# Redesigning a minibinder for a Zn-ribbon OB-fold protein

The target was a Zn-ribbon domain-containing OB-fold protein from Actinomycetota.

Target sequence: MMKMDDWREKQELLVMDGRIKVPYRWFAGEVGTRYLESLRDQGVFLGTRCPQCGIVYHIPRRNCPDCFEECSEWVELGREGTLESYTVVRKHHPQLSVLPLPYGYGIIKLDGADTGFLHLIGEFDEEDLAVGARVEAVFSDAREGNILDVKYFRPTGGVE

Starting binder: GYFEEILKELYDEVEDEDDKDNVQFLINVFRNYKDISYFYLLYMIELMLKSIFGGFHFDFDFDQ

Backbone model:
Amino acid sequence: MMKMDDWREKQELLVMDGRIKVPYRWFAGEVGTRYLESLRDQGVFLGTRCPQCGIVYHIPRRNCPDCFEECSEWVELGREGTLESYTVVRKHHPQLSVLPLPYGYGIIKLDGADTGFLHLIGEFDEEDLAVGARVEAVFSDAREGNILDVKYFRPTGGVE
Amino acid sequence: GYFEEILKELYDEVEDEDDKDNVQFLINVFRNYKDISYFYLLYMIELMLKSIFGGFHFDFDFDQ
């Protein structure tokens, strides 16, 4: 019956607030909390691997959607990845003045992960953005245990 | 799913082509990554919608 890792027993669960038409609050859950704590405390991206099919999920999953098995193995991932798709925001908006215009959103597949995830893109010339471009994470100096502890990904200067 | 339909309705409502392209990007993300941990996906979708549509506001706070 010792299937729980020590990290779950010591975990204080994080809560993220979100608002889309209906006032709901999202709980990160045990897996999400460990993920966010690793980003906050160590600057490390974690994934989880399905023991059956071997897929390494980032963002980590508790259960494999294909095999329905618990993804019990945690995997450290790279801080660099490949840009799989993106869009560029060229119009203001002042409510999210996190990045100067233009900034982007992209699907990034981190080295070591088999899945991509959505995040911000910054510090680019648009000629450096392309499907297949190499990108690297830029971490906040003042981390709080949320998704924006990674400020954005930026091109590393290479395409392909 | 529910959020994909909201995004499709938003796509039909916007007129600017850059905004349509950005909403289409969000639709594609939601279709291809609906199995990602729910807290991360919805937080990022909310962030993107606010950044694209500064005058549009979605409240999505599951409290209790």
């Amino acid at each position: 019956m010792m299937k729980m890792d020590d990290w779950r027993e010591k975990q204080e669960l994080l809560v993220m607030d979100g608002r889309i038409k209906v006032p709901y609050r999202w709980f990160a859950g045990e897996v999400g909390t460990r993920y966010l704590e690793s980003l906050r405390d160590q600057g490390v991206f974690l994934g989880t691997r399905c023991p059956q099919c071997g897929i390494v999920y980032h963002i980590p999953r508790r259960n494999c959607p294909d095999c329905f098995e618990e993804c019990s193995e945690w995997v450290e991932l790279g801080r660099e990845g490949t840009l799989e798709s993106y869009t560029v925001v060229r119009k203001h908006h002042p409510q999210l003045s996190v990045l100067p215009l233009p900034y982007g959103y992209g699907i990034i597949k981190l080295d070591g992960a088999d899945t991509g995830f959505l995040h911000l893109i910054g510090e680019f010339d648009e000629e450096d953005l392309a499907v297949g471009a190499r990108v690297e994470a830029v971490f906040s100096d003042a981390r709080e245990g949320n998704i924006l502890d990674v400020k954005y990904f930026r091109p590393t200067g290479g395409v392909e | 799913g529910y959020f994909e339909e909201i995004l499709k309705e938003l796509y039909d409502e916007v007129e600017d082509e850059d905004d349509k392209d950005n909403v289409q990007f969000l639709i594609n993300v939601f279709r291809n990554y609906k199995d990602i941990s729910y807290f991360y996906l919805l937080y990022m979708i909310e962030l993107m919608l606010k950044s694209i549509f500064g005058g549009f506001h979605f409240d999505f706070d599951f409290d209790q």

All structures and binding effects described here were predicted by computation, and none was measured in a laboratory.

## Round 1: L26F, D35Y and S51E

The binder replacements L26F, D35Y and S51E together were predicted to strengthen binding, and this design became the incumbent, the best so far. In helix 2, F26 reached target Y105 and L118, where leucine had made no lasting contact. Loop residue Y35 kept a backbone hydrogen bond to target R61, lay against target Y57, P65 and T115, and hydrogen-bonded to target D66. In helix 3, E51 traded serine's contacts with target L96 and Y105 for hydrogen bonds to target H93 and S97. The new rings plausibly buried more surface, but the binder also shifted, and no replacement was tested alone.

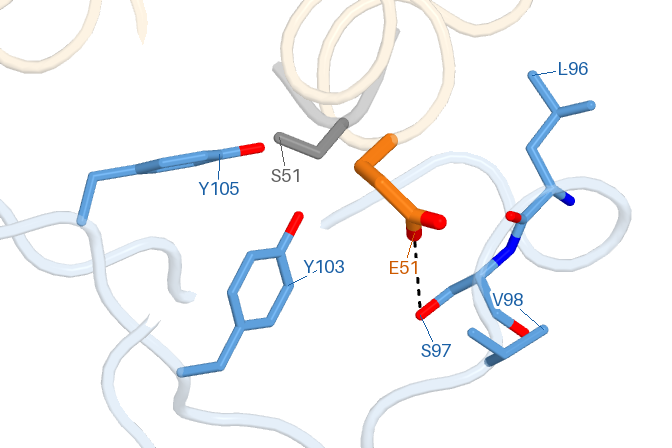
S51E is shown with target L96, S97, V98, Y103 and Y105, with the old side chain gray, the new one orange and target residues blue. Throughout, dashed lines are the polar contacts of just the one model drawn; the discussion ignores those that don't recur across predictions.

## Round 2: K34V, F39Y and D59T

With K34V, F39Y and D59T, predicted affinity was lower, and the incumbent stayed. Valine could not keep loop residue K34's salt bridge to target D66, and binder Y35 lost hold of D66 too. In the tail, T59 left target K21, while either ring at binder position 39 met target W26. The losses around D66 offered a likely explanation.

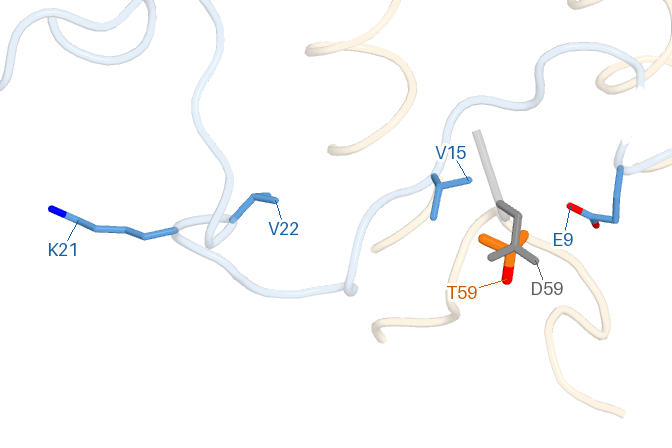
D59T is shown near target E9, V15, K21 and V22.

## Round 3: S37H and M48A

The pair S37H and M48A was computed to be favorable and was carried forward. In the loop before helix 3, histidine reached target I59, which the short serine had not. Within that helix, A48 still touched target Y105, though a backbone hydrogen bond disappeared. The smaller residue may have let the binder settle differently, as its N22 gained a hydrogen bond to the backbone of target V88.

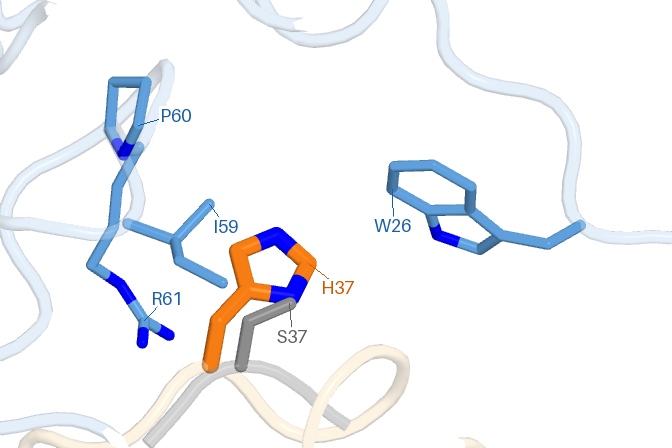
S37H is shown with target W26, I59, P60 and R61.

## Round 4: F39Y and L47R

Two helix 3 replacements, F39Y and L47R, gave higher predicted affinity and a new incumbent. Each kept its target partner, W26 and L148 respectively; arginine's long hydrocarbon stem can lie against leucine despite its charged tip. These unchanged pairings explained little, although elsewhere binder E51 formed a backbone hydrogen bond with target H93. F39Y had now accompanied both a loss and a gain, leaving its own effect unclear.

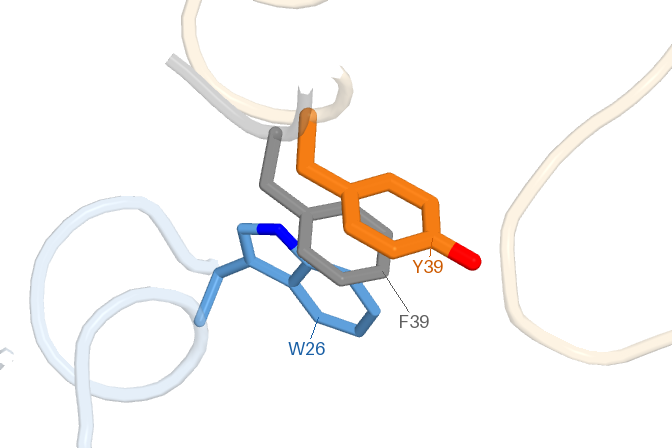
F39Y is shown beside target W26.

## Round 5: I36M

On its own, the loop replacement I36M was predicted to strengthen binding, and it was kept. Isoleucine had only grazed target R61, I107 and G116. Methionine rested against I107, and its backbone hydrogen-bonded to R61. Binder Y35 also closed on target P65 and D66, and binder L41 on target L118. A flexible, unbranched side chain probably helped the whole loop sit more snugly.

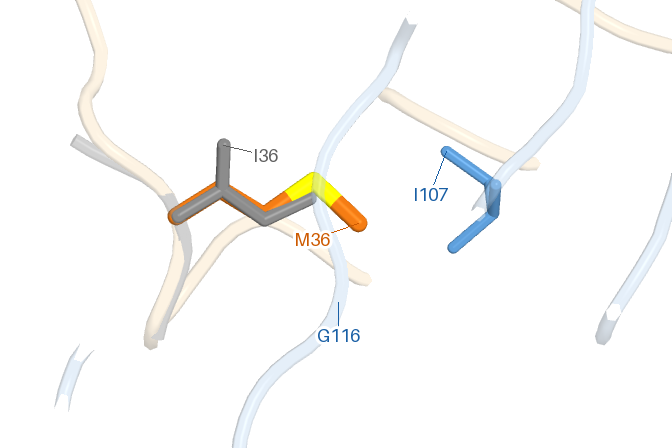
I36M is shown with target I107 and G116.

## Round 6: Y2L and F25M

Combining Y2L with F25M was computed to be unfavorable, so neither was retained. Binder position 2, in helix 1, had no stable target partner either way. In helix 2, F25 had spanned target S85, Y86, T87, Y105, G106 and L118, whereas methionine lost S85, Y105 and L118. This surface of strands appeared to suit a broad ring better than a narrow chain.

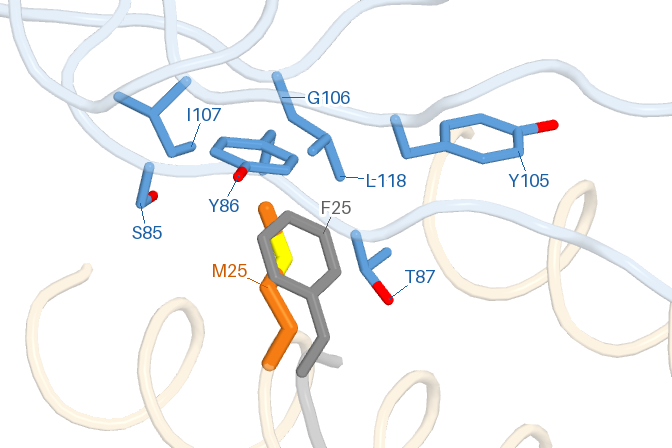
F25M is shown against target S85 to T87, Y105 to I107 and L118.

## Round 7: E46F and A48L

Predicted affinity was much lower with E46F and A48L in helix 3, and the incumbent held. F46 lay against target I20 and V22, where glutamate had merely brushed I20, and L48 met target Y105 as alanine had. The contacts did not account for so large a loss. Crowding at binder position 48 was one possibility, consistent with the earlier gain that included M48A.

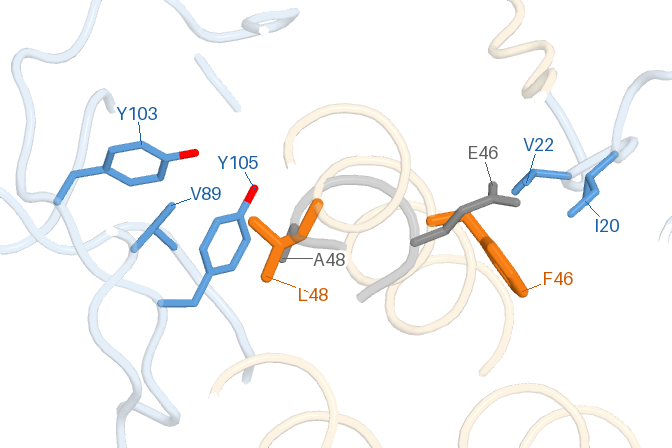
E46F and A48L are shown with target I20, V22, V89, Y103 and Y105.

## Round 8: F25L and E51F

F25L and E51F were predicted to weaken binding greatly and were discarded. The binder could not be placed reliably, so its new contacts were unknown. In the incumbent, F25 had covered the target's strands, and E51 had hydrogen-bonded to target Y103 and Y105, which a phenylalanine side chain cannot do. The pair may have disturbed two anchors at once.

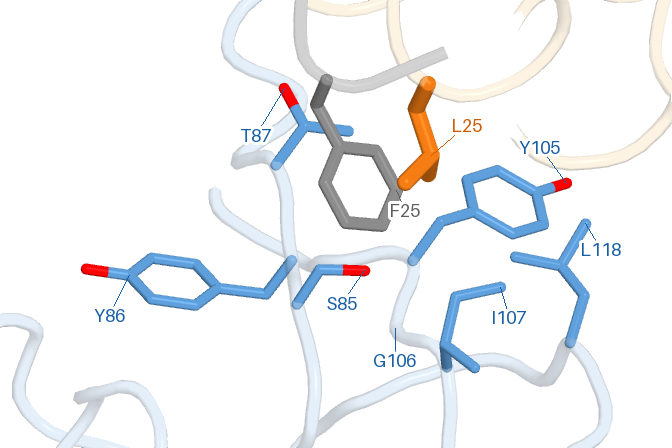
F25L is shown with target S85 to T87, Y105 to I107 and L118.

## Round 9: E9Y, N22F and K34F

The combination of E9Y, N22F and K34F was computed to be strongly unfavorable, leaving the incumbent in place. Binder position 9, in helix 1, stayed off the interface. In helix 2, F22 touched target T87, V89 and Y105 but gave up asparagine's hydrogen bond to T87. F34 lost both the salt bridge to target D66 and a backbone hydrogen bond to target R61, while binder Y35 left target Y57 and P65. The added nonpolar contact apparently could not make up for these losses.

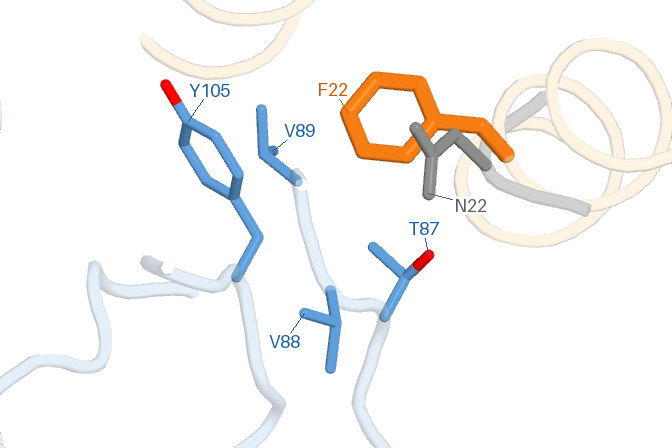
N22F is shown with target T87, V88, V89 and Y105.

## Round 10: F58V

F58V left predicted affinity about the same and was not adopted. Neither residue at this position in the binder's tail engaged the target persistently, which suggested that the ring contributed little.

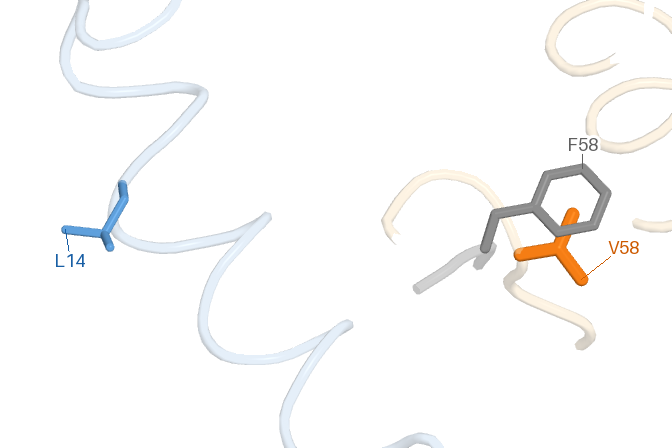
F58V is shown near target L14.

## Round 11: Y2P, H37L and I52M

Together, Y2P, H37L and I52M were predicted to weaken binding, and the incumbent remained. P2 stayed clear of the target, L37 kept target I59 and added target F27, and M52 met target V89 as isoleucine had. These contacts offered no clear cause. Proline might have unsettled the start of helix 1, or either of the other side chains might have fitted less well.

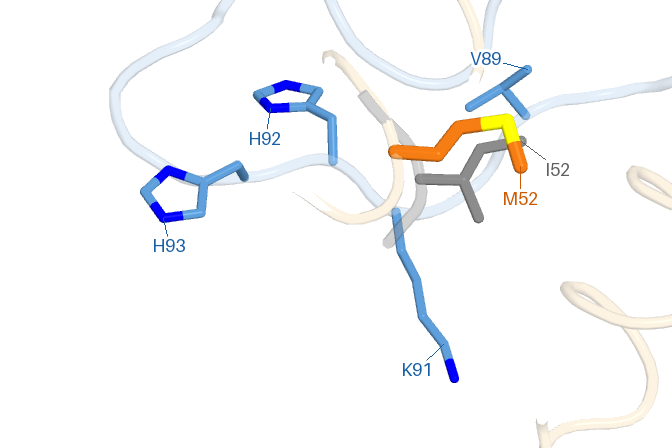
I52M is shown with target V89, K91, H92 and H93.

## Round 12: Y40F and L41I

Y40F and L41I, both in helix 3, were computed to be roughly neutral and were not kept. Without its hydroxyl, residue 40 lost hydrogen bonds to target H119 and the backbone of target L118, and sat among target L36, I59 and I147. I41 only skimmed L118, where leaning leucine had made firmer contact. The hydrogen bonds seemed dispensable, perhaps because phenylalanine suited its nonpolar neighbors.

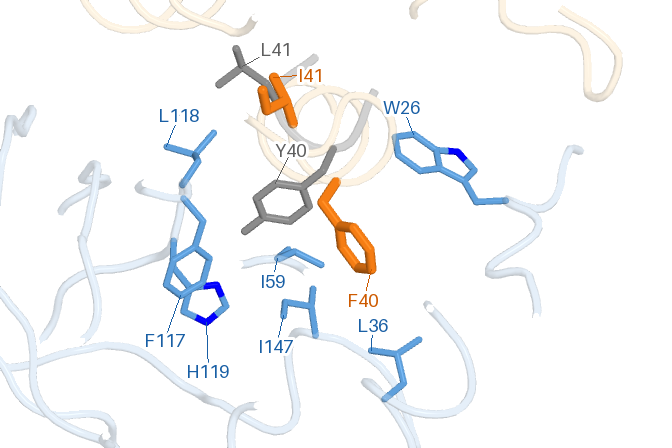
Y40F and L41I are shown with target W26, L36, I59, F117, L118, H119 and I147.

## Round 13: Y33S, Y40F and H57E

Predicted affinity was higher with Y33S, Y40F and H57E, and all three entered the incumbent. F40 again gave up tyrosine's hydrogen bonds and nestled among target L36, I59 and I147, while binder Y43 gained target I147 and L148. Loop residues S33 and E57 had no lasting contacts, and their predecessors had offered little. Unlike round 12, this design retained L41, so the difference could have come from that leucine, the loop replacements or both.

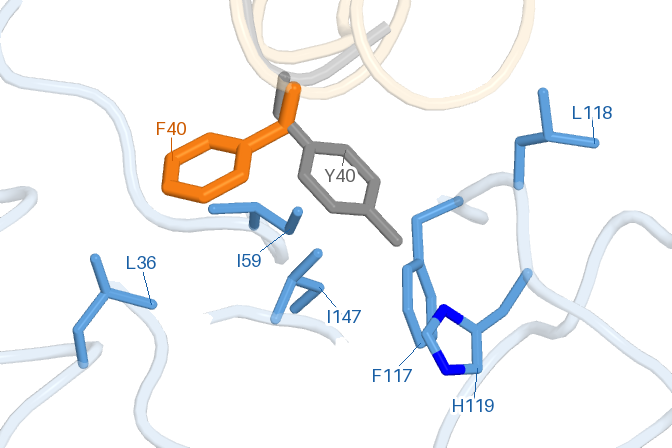
Y40F is shown with target L36, I59, F117, L118, H119 and I147.

## Round 14: E15T, L42E and E46R

E15T, L42E and E46R made no appreciable difference to predicted binding, so the incumbent stood. Loop position 15 and helix 3 positions 42 and 46 had no regular target partner before or after, which probably explained why changes of charge were tolerated.

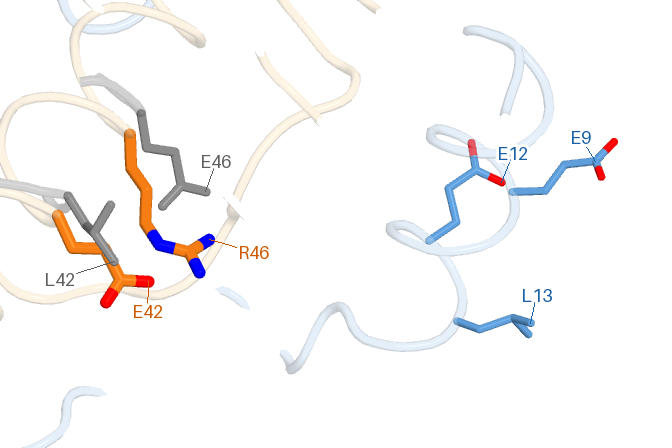
L42E and E46R are shown near target E9, E12 and L13.

## Round 15: L10I and Y43F

With L10I and Y43F, predicted affinity was essentially unchanged, and neither was carried forward. Residue 10 of helix 1 remained outside the interface. In helix 3, either ring at position 43 lay against target I147 and L148, suggesting that this contact did not need the hydroxyl.

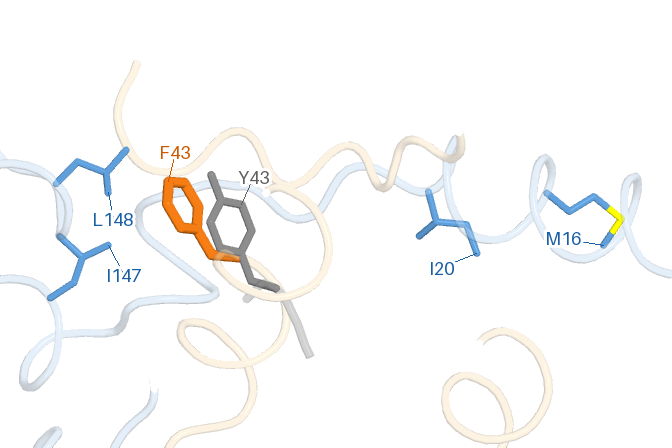
Y43F is shown with target M16, I20, I147 and L148.

## Round 16: F25V, L41V and K50H

The set F25V, L41V and K50H was computed to be unfavorable and was dropped. V25 retained only target Y86 and T87 from phenylalanine's broad footprint. V41 scarcely reached target L118, and binder F26 lost that partner too. H50, in helix 3, met target L96 more fully than lysine had, but thinner packing over the target's strands probably outweighed it.

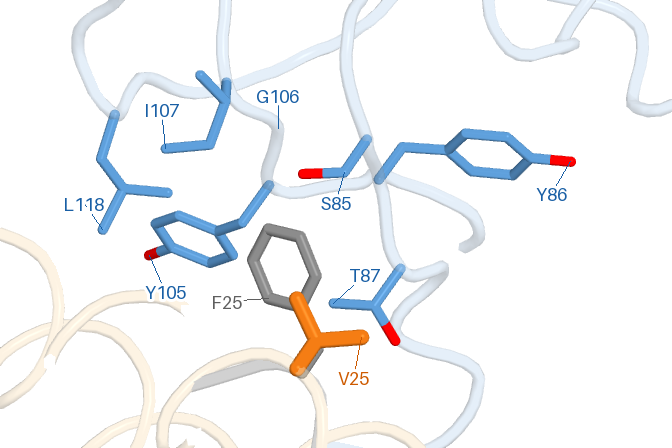
F25V is shown against target S85 to T87, Y105 to I107 and L118.

## Round 17: E17P

E17P was predicted to leave binding much as it was, and the incumbent was retained. Neither side chain held on to the target. Proline is often tolerated at the beginning of a helix, which may have applied here at the start of helix 2.

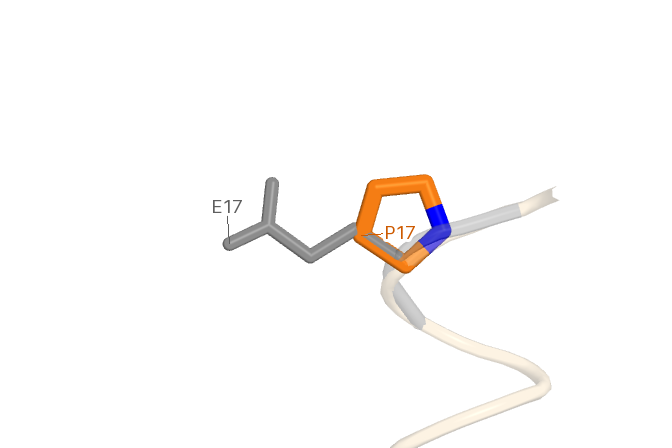
E17P is shown with no target residue close enough to draw.

## The resulting design and what the predictions favored

The best design overall came from round 13, with predicted affinity far higher than at the start and a confidently modelled interface. It carried L26F, Y33S, D35Y, I36M, S37H, F39Y, Y40F, L47R, M48A, S51E and H57E.

Final binder: GYFEEILKELYDEVEDEDDKDNVQFFINVFRNSKYMHYYFLLYMIERALKEIFGGFEFDFDFDQ

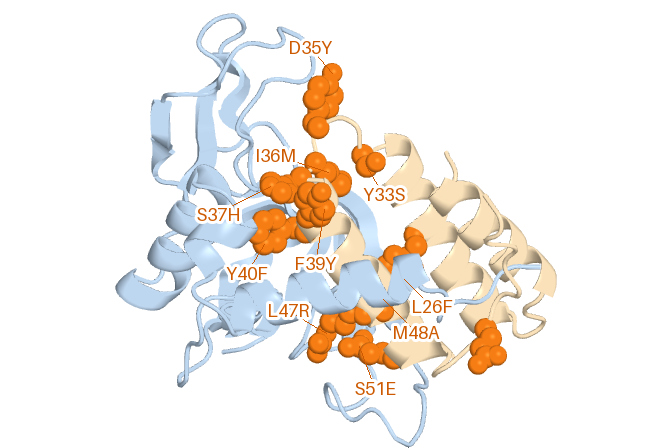
The final complex is shown with the target pale blue, the binder pale orange and side chains that differ from the start as orange spheres.

In helix 2, the predictions favored aromatic rings at binder positions 25 and 26, covering the target's strands around Y105 and L118, with polar N22 bonding to target T87 and V88. In the following loop they favored a positive K34 and an aromatic, hydrogen-bonding Y35 beside target D66, H37 against target I59, and a flexible M36 against target I107. Only I36M was shown to be favorable on its own; the other preferences were inferred from combinations.

Along helix 3, the favored designs offered nonpolar surface: F40 to target L36, I59 and I147, L41 and M44 to target L118, and either tyrosine or phenylalanine at 43 to target I147 and L148. They also had a small A48 against target Y105 and a polar E51 bonding to target H93, Y103 and Y105.

The predictions argued against combinations that shrank binder F25, put bulky nonpolar residues at 46 and 48, or exchanged N22, K34 or E51 for hydrophobic side chains. Overall, they favored covering the target's nonpolar patches while keeping the polar links around them.